Biochemist: The target is a phosphopantetheine-binding protein from Actinomycetes, or possibly one domain of it.

Target sequence: MPTELSAGVLEERLAGMFAELLGLSEVGPEDDFFALGGHSLTAGRLIGRIRSELDVELSLLDFFDGPTVRELSVLLCAQRQPSD

Starting minibinder: PSDEEYIEEIERLLELMVSIIEGAEEELTEEDHKILISLVEEAQAIAEKIKDEKERERYRRLMRFLKKDFIEEYEEYLKKNQ

The predicted pose of the binder on its target:
């Protein structure tokens, strides 16, 4: 099995993290973290979890610019396979 | 200083904010709340010095959002601990 994750698999993992942190049963890929009740402190905790569990880099600015599961999955998928 | 130098300093302050939040396993202390507000205020002042209008507005928007949240969270902390 490849060690690289597709955007779809990342979406599922991120949705799970959103839901767990926010205390929700489910989170859709287009749901905005802050519209679901997140705030800057919970965002900081989420960023730390994402960095450690997925072994990626994620800044507050990048998170703030695209705070949905889908936006983050695209960003992180590109990072895990950097071609710059 | 160049815009790049301003942005590097803002990013350093943002990382300190994340570090403080992560370091607080359960709850932020009162001092943590005060430090977060101070850090965002410092970053906000630096963001106003960015010359490129697009980058300045990008960081300005972020700092206004963070500052509002950090102040609201500190106010909630004070209510809970009265």
């Amino acid at each position: 099995m490849p060690t690289e994750l597709s955007a779809g698999v990342l979406e599922e993992r991120l949705a799970g993290m959103f839901a767990e942190l926010l205390g929700l049963s489910e989170v859709g890929p287009e749901d905005d973290f802050f519209a679901l009740g997140g705030h800057s402190l919970t965002a900081g905790r989420l960023i730390g979890r994402i960095r450690s569990e997925l072994d990626v880099e994620l800044s507050l600015l990048d998170f703030f610019d695209g705070p949905t599961v889908r936006e983050l999955s695209v960003l992180l998928c590109a990072q895990r396979q950097p071609s710059d | 200083p160049s815009d790049e130098e301003y942005i590097e300093e803002i990013e350093r302050l943002l990382e300190l904010m994340v570090s403080i939040i992560e370091g607080a396993e359960e709850e932020l202390t009162e001092e943590d709340h005060k430090i977060l507000i101070s850090l965002v205020e410092e970053a906000q002042a630096i963001a106003e010095k960015i010359k490129d209008e697009k980058e300045r507005e990008r960081y300005r928007r972020l700092m206004r959002f963070l500052k509002k949240d950090f102040i609201e969270e500190y106010e909630e902390y004070l209510k809970k601990n009265q």

Structural biologist: All the structures and binding outcomes here are computed predictions, with nothing measured experimentally.

Biochemist: The first trial mutates the binder with L14I, L28W, H33Y and R58Y. What happens?

Structural biologist: A large predicted loss, and the model cannot place the binder reliably. Originally, L14 rests against target L60, L28 against target L41, and H33 grazes L41. R58, on binder helix 3, lies against target L61 and forms salt bridges with D62 and D65. Tyrosine lacks the charge for those bridges, but any of the mutations could be responsible.

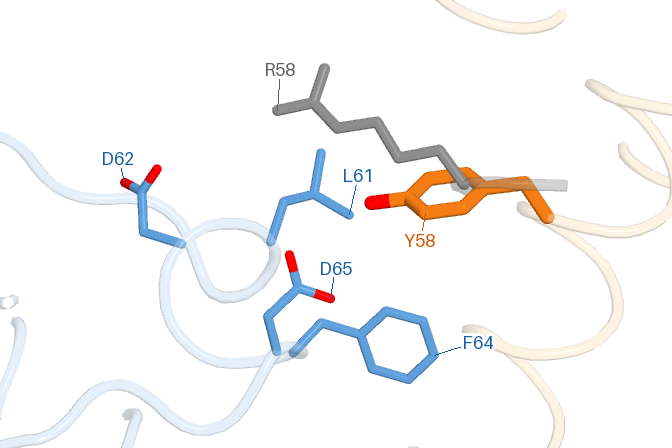
R58Y near target L61, D62, F64 and D65, with the old side chain gray, the new one orange and target residues blue. These views use one predicted model apiece and draw its polar contacts as dashes; the description keeps to bonds found in a majority of the models.

Biochemist: What about E15Q, V18F, I21K and R58K?

Structural biologist: They are predicted to diminish binding sharply, leaving no trustworthy complex. In the starting binder's helix 1, E15 pairs with target R51, V18 meets L60, and I21 covers L41, G44 and R45. Phenylalanine may crowd the interface and lysine may bury a charge, though neither is tested separately.

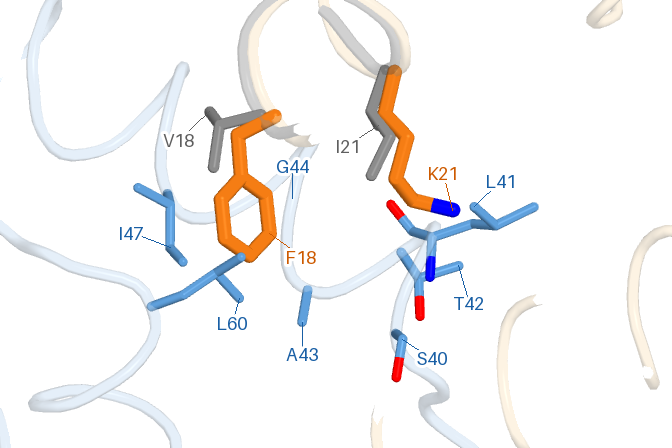
I21K and V18F, with the variant laid onto the earlier pose, near target L41, G44, I47 and L60.

Biochemist: And F65K alone?

Structural biologist: Predicted binding is essentially unchanged. The binder's phenylalanine lies against target F34 and F64, and lysine reaches both, presumably using its hydrocarbon stem. A ring seems unnecessary here, but the starting design remains the running best.

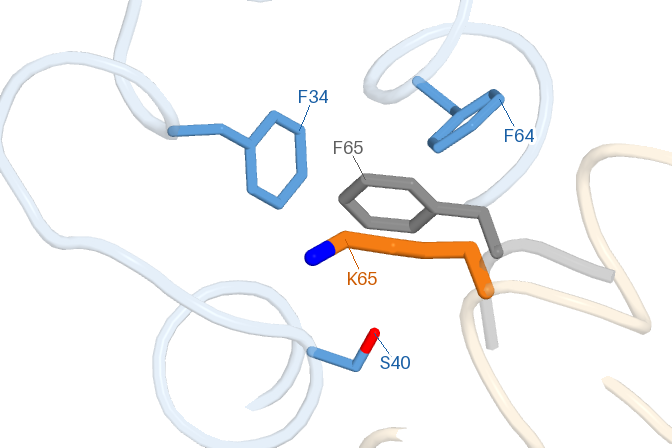
F65K beside target F34, S40 and F64.

Biochemist: Suppose we combine R61Y with F65N?

Structural biologist: That is neutral in the prediction, so neither is kept. Binder R61 only brushes target F64, and tyrosine finds no lasting partner. N65 keeps F64 but lets go of F34, while binder L66 picks up target L60. Both mutated positions look tolerant.

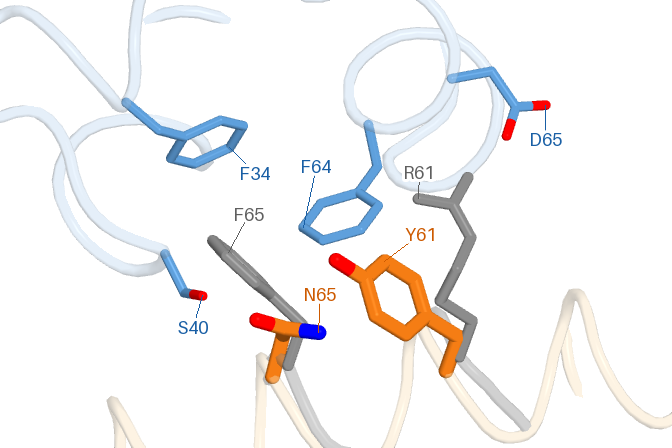
F65N and R61Y near target F34, F64 and D65.

Biochemist: How does E73F fare?

Structural biologist: It gives a predicted gain and becomes the running best. On binder helix 3, glutamate touches target H39 and L41 and hydrogen-bonds to H39. Phenylalanine gives up that bond but stays against both residues, and binder L62 now reaches target L60. An uncharged side chain plausibly makes a better neighbor for the oily L41.

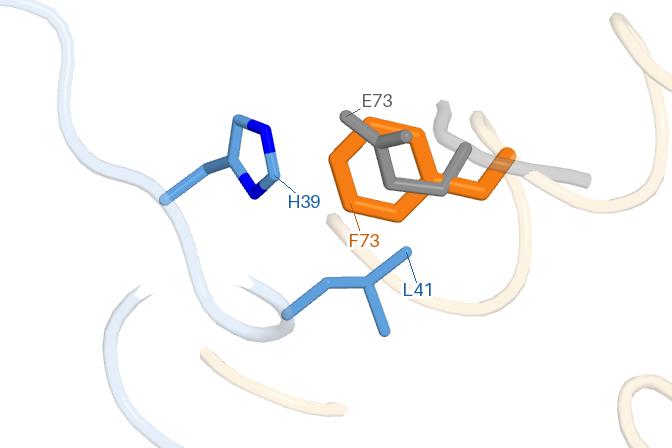
E73F next to target H39 and L41.

Biochemist: On that design, what do R58Y and F70Y do?

Structural biologist: They bring a heavy predicted loss, with no dependable placement. Losing the arginine again removes the positive partner for target D62 and D65. Binder F70 sits against target S40 and L41, where an added hydroxyl might fit poorly. Either could matter.

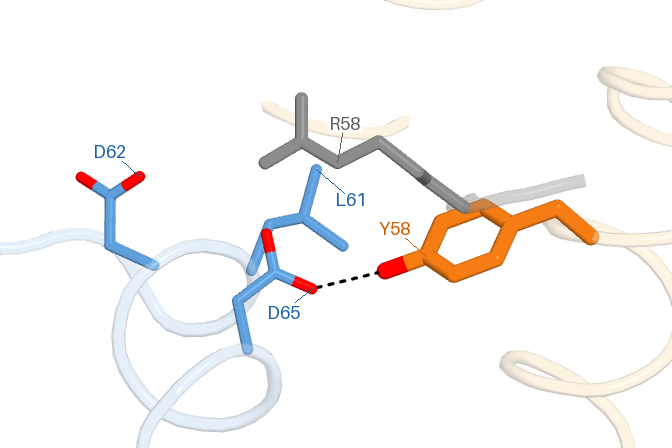
R58Y by target L61, D62 and D65.

Biochemist: Next, L14Q, V18I, Y59H and F73Y?

Structural biologist: The predicted loss is large. Binder residues 14 and 18 touch the target only lightly in the running best, whereas Q14 meets target L60 and I18 meets I47 and L60. H59 keeps the tyrosine's contact with target L61, and Y73 retains H39 and L41 while adding a hydrogen bond to H39. These contacts don't explain the drop, although setting polar groups beside leucines may be costly.

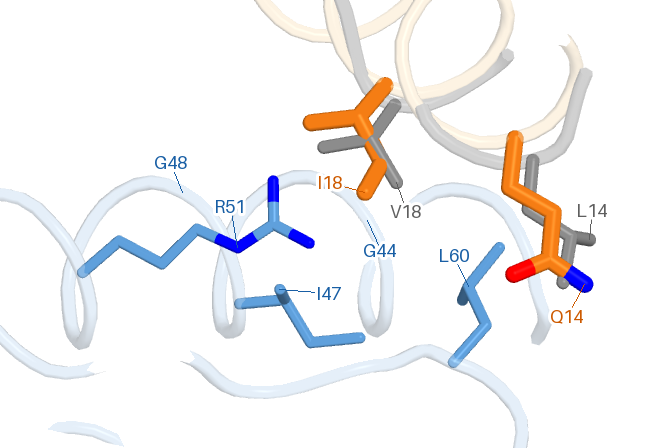
V18I and L14Q near target G44, I47, R51 and L60.

Biochemist: What comes of A24W with L62I?

Structural biologist: The pair is predicted to diminish binding greatly. Binder A24 skims target R45, while tryptophan leans on L41. I62 holds target L61 and F64 but misses the leucine's contact with L60. Binder E11 and L14 gain L61 and L66 gains F64, yet I21 loses target G44, L28 loses L41 and R58 loses L61. That suggests an unfavorable shift of the binder, from added bulk, altered branching or both.

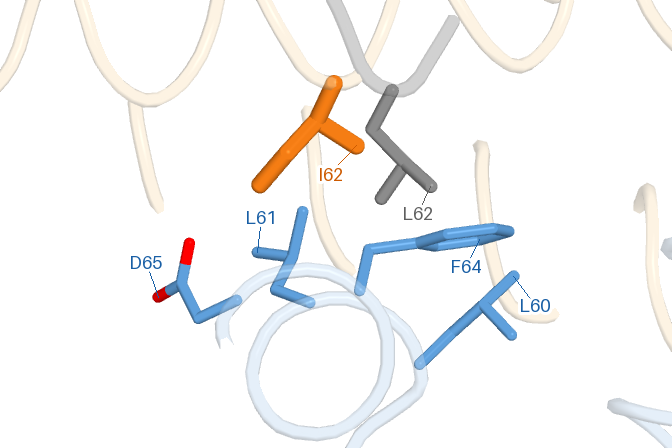
L62I among target L60, L61, F64 and D65.

Biochemist: And I21F with L28V?

Structural biologist: A predicted loss. F21 covers target L41 and G44 as isoleucine does, but valine in the binder's loop no longer holds L41, and binder L62 slips off target L60. Valine may simply be too short, though the new ring could contribute.

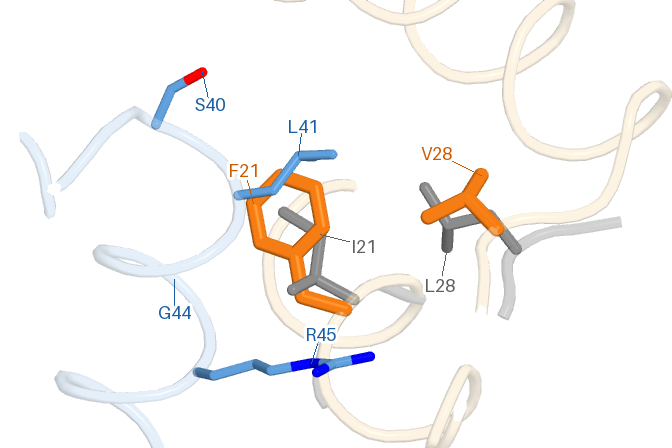
I21F and L28V near target S40, L41, G44 and R45.

Biochemist: What if E15R accompanies F65K?

Structural biologist: Together they are predicted to boost binding, and both enter the running best. Binder residue 15 trades its salt bridge with target R51 for contact with E57, a suitably acidic neighbor for arginine. Binder E22 takes over R51, E11 hydrogen-bonds to target S59, and V18 settles against I47. K65 keeps target F64 without F34, and binder R61 loses F64. The earlier neutrality of F65K points toward E15R, but that was on a different background.

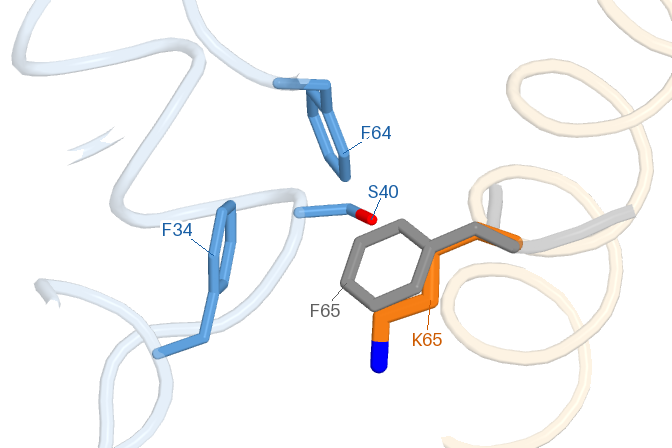
F65K alongside target F34, S40 and F64.

Biochemist: Then S19D, E22V, I46L and L66M?

Structural biologist: This set yields a predicted gain and is carried forward whole. Binder S19 has no steady partner, but aspartate forms a salt bridge with target R51. It replaces the bridge from E22, which also lies against G48; V22 merely grazes G44 and G48. Flexible M66 reaches target S40 and L60, where leucine meets F64. Binder residue 46, on helix 2, has no stable contact either way, and I21 loses target R45. The relocated bridge and the methionine are both plausible contributors.

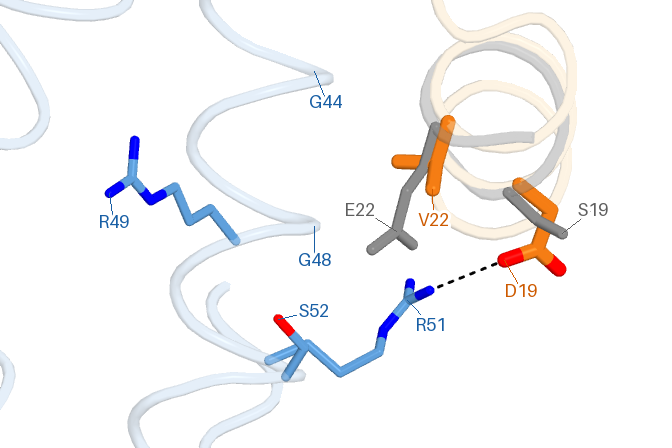
E22V and S19D facing target G44, G48 and R51.

Biochemist: How about R58M and L62W?

Structural biologist: Predicted binding suffers a steep loss. M58 touches target F64, abandoning L61 and the bridges to D62 and D65. W62 spreads across target F34, L60, F63 and F64 but leaves L61, which binder E11 and L14 now meet. Binder K65 loses F64, while I21 regains R45. The broader hydrophobic contact may not repay the missing salt bridges, or tryptophan may itself displace the helix.

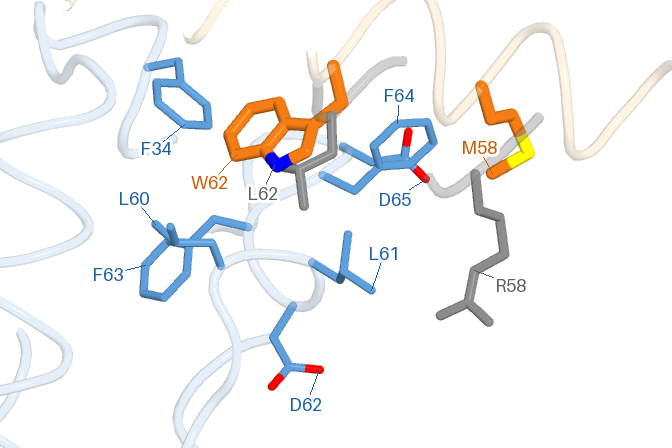
L62W and R58M near target F34, L60, L61, D62, F64 and D65.

Biochemist: What follows from E11L, L36A, K65E and F73M?

Structural biologist: A large predicted loss. L11 exchanges the hydrogen bond to target S59 for contact with L61, and A36 drops a faint touch on L41. E65 only brushes target F64, and M73 keeps L41 without H39. Elsewhere, binder R58 loses L61 and its D62 bridge, and M66 loses S40, though L14 and I21 gain contacts. Repulsion between E65 and the target's acidic patch is one possible cause.

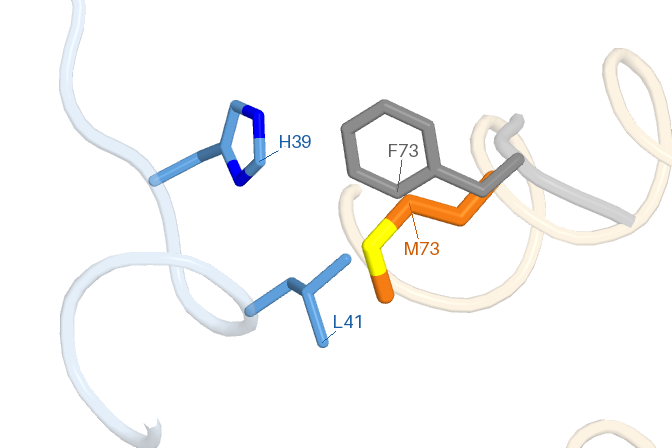
F73M beside target H39 and L41.

Biochemist: And L28I with F73H?

Structural biologist: The prediction shows no real change, so the running best stands. I28 reaches target L41 as leucine does. H73 stays against target H39 and L41 and hydrogen-bonds to H39, while binder I21 gains contact and a backbone hydrogen bond with R45. The added bonds bring no net benefit, perhaps because water already satisfies those groups.

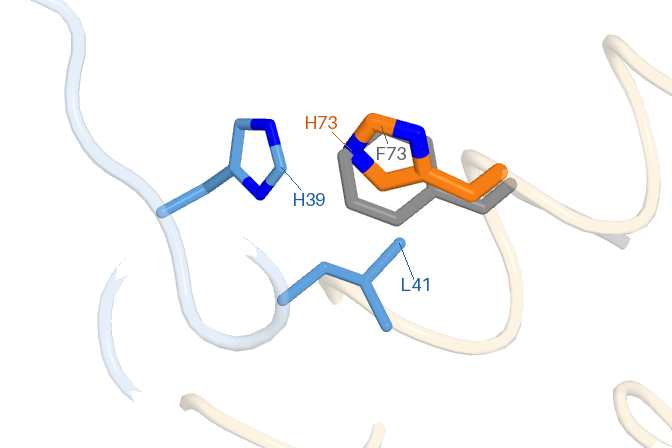
F73H against target H39 and L41.

Biochemist: What is the result of V18F and D69F?

Structural biologist: They are predicted to diminish binding severely, and the binder's position becomes uncertain. V18 nestles against target I47 and L60, where a ring may not fit. Binder D69 hydrogen-bonds to target S40, including its backbone, which a phenylalanine side chain cannot do. Their effects can't be separated.

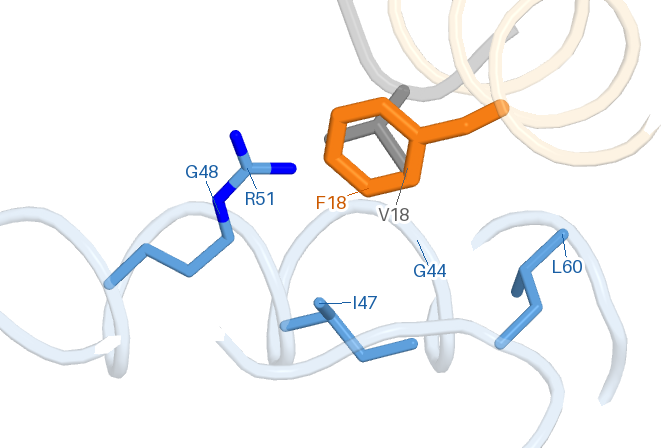
V18F near target G44, I47, G48, R51 and L60.

Biochemist: What about R61V and F73Q?

Structural biologist: Predicted binding holds level, and neither is adopted. Binder R61 only skims target F64 and D65, and valine makes no steady contact. Q73 preserves the contacts with target H39 and L41, while binder D69 gains H39 and I21 regains R45. Since histidine and glutamine both appear tolerated, the E73F gain may owe more to removing a charge than adding a ring.

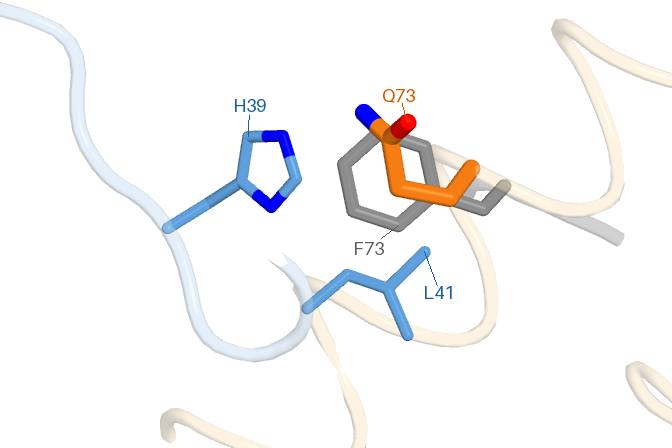
F73Q near target H39 and L41.

Biochemist: Which design is best overall?

Structural biologist: The one carrying E15R, S19D, E22V, I46L, F65K, L66M and E73F. It shows a large predicted gain over the start, with a confidently modelled interface.

Final sequence: PSDEEYIEEIERLLRLMVDIIVGAEEELTEEDHKILISLVEEAQALAEKIKDEKERERYRRLMRKMKKDFIEFYEEYLKKNQ

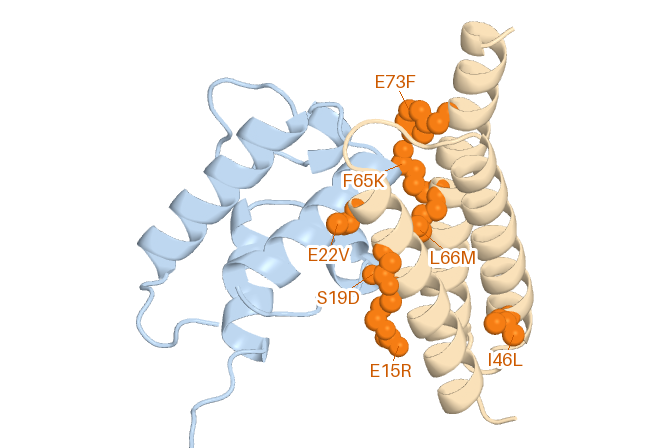
The final complex, with the target pale blue, the binder pale orange and side chains that differ from the start as orange spheres.

Biochemist: So what does this target want from a binder?

Structural biologist: The predictions favor hydrophobic coverage of two target patches by binder helices 1 and 3 and a loop. Binder L14, V18, Y59, L62 and M66 cover the patch formed by target I47, L60, L61 and F64. Binder I21, F70, F73 and leucine or isoleucine at 28 surround target L41.

Polar partners flank them: binder R58 for target D62 and D65, D69 for S40, E11 for S59, R15 beside E57, and an acid, here D19, for R51. Binder position 73 seems to prefer an uncharged side chain long enough to reach target H39 and L41. Position 61 looks permissive, and 65 accepts phenylalanine, lysine or asparagine.

The predictions argue against replacing binder R58 or D69, shortening L28, putting an acid at 65, or adding bulky rings at 18, 24 or 62. Those warnings all come from combined mutations, so each is provisional.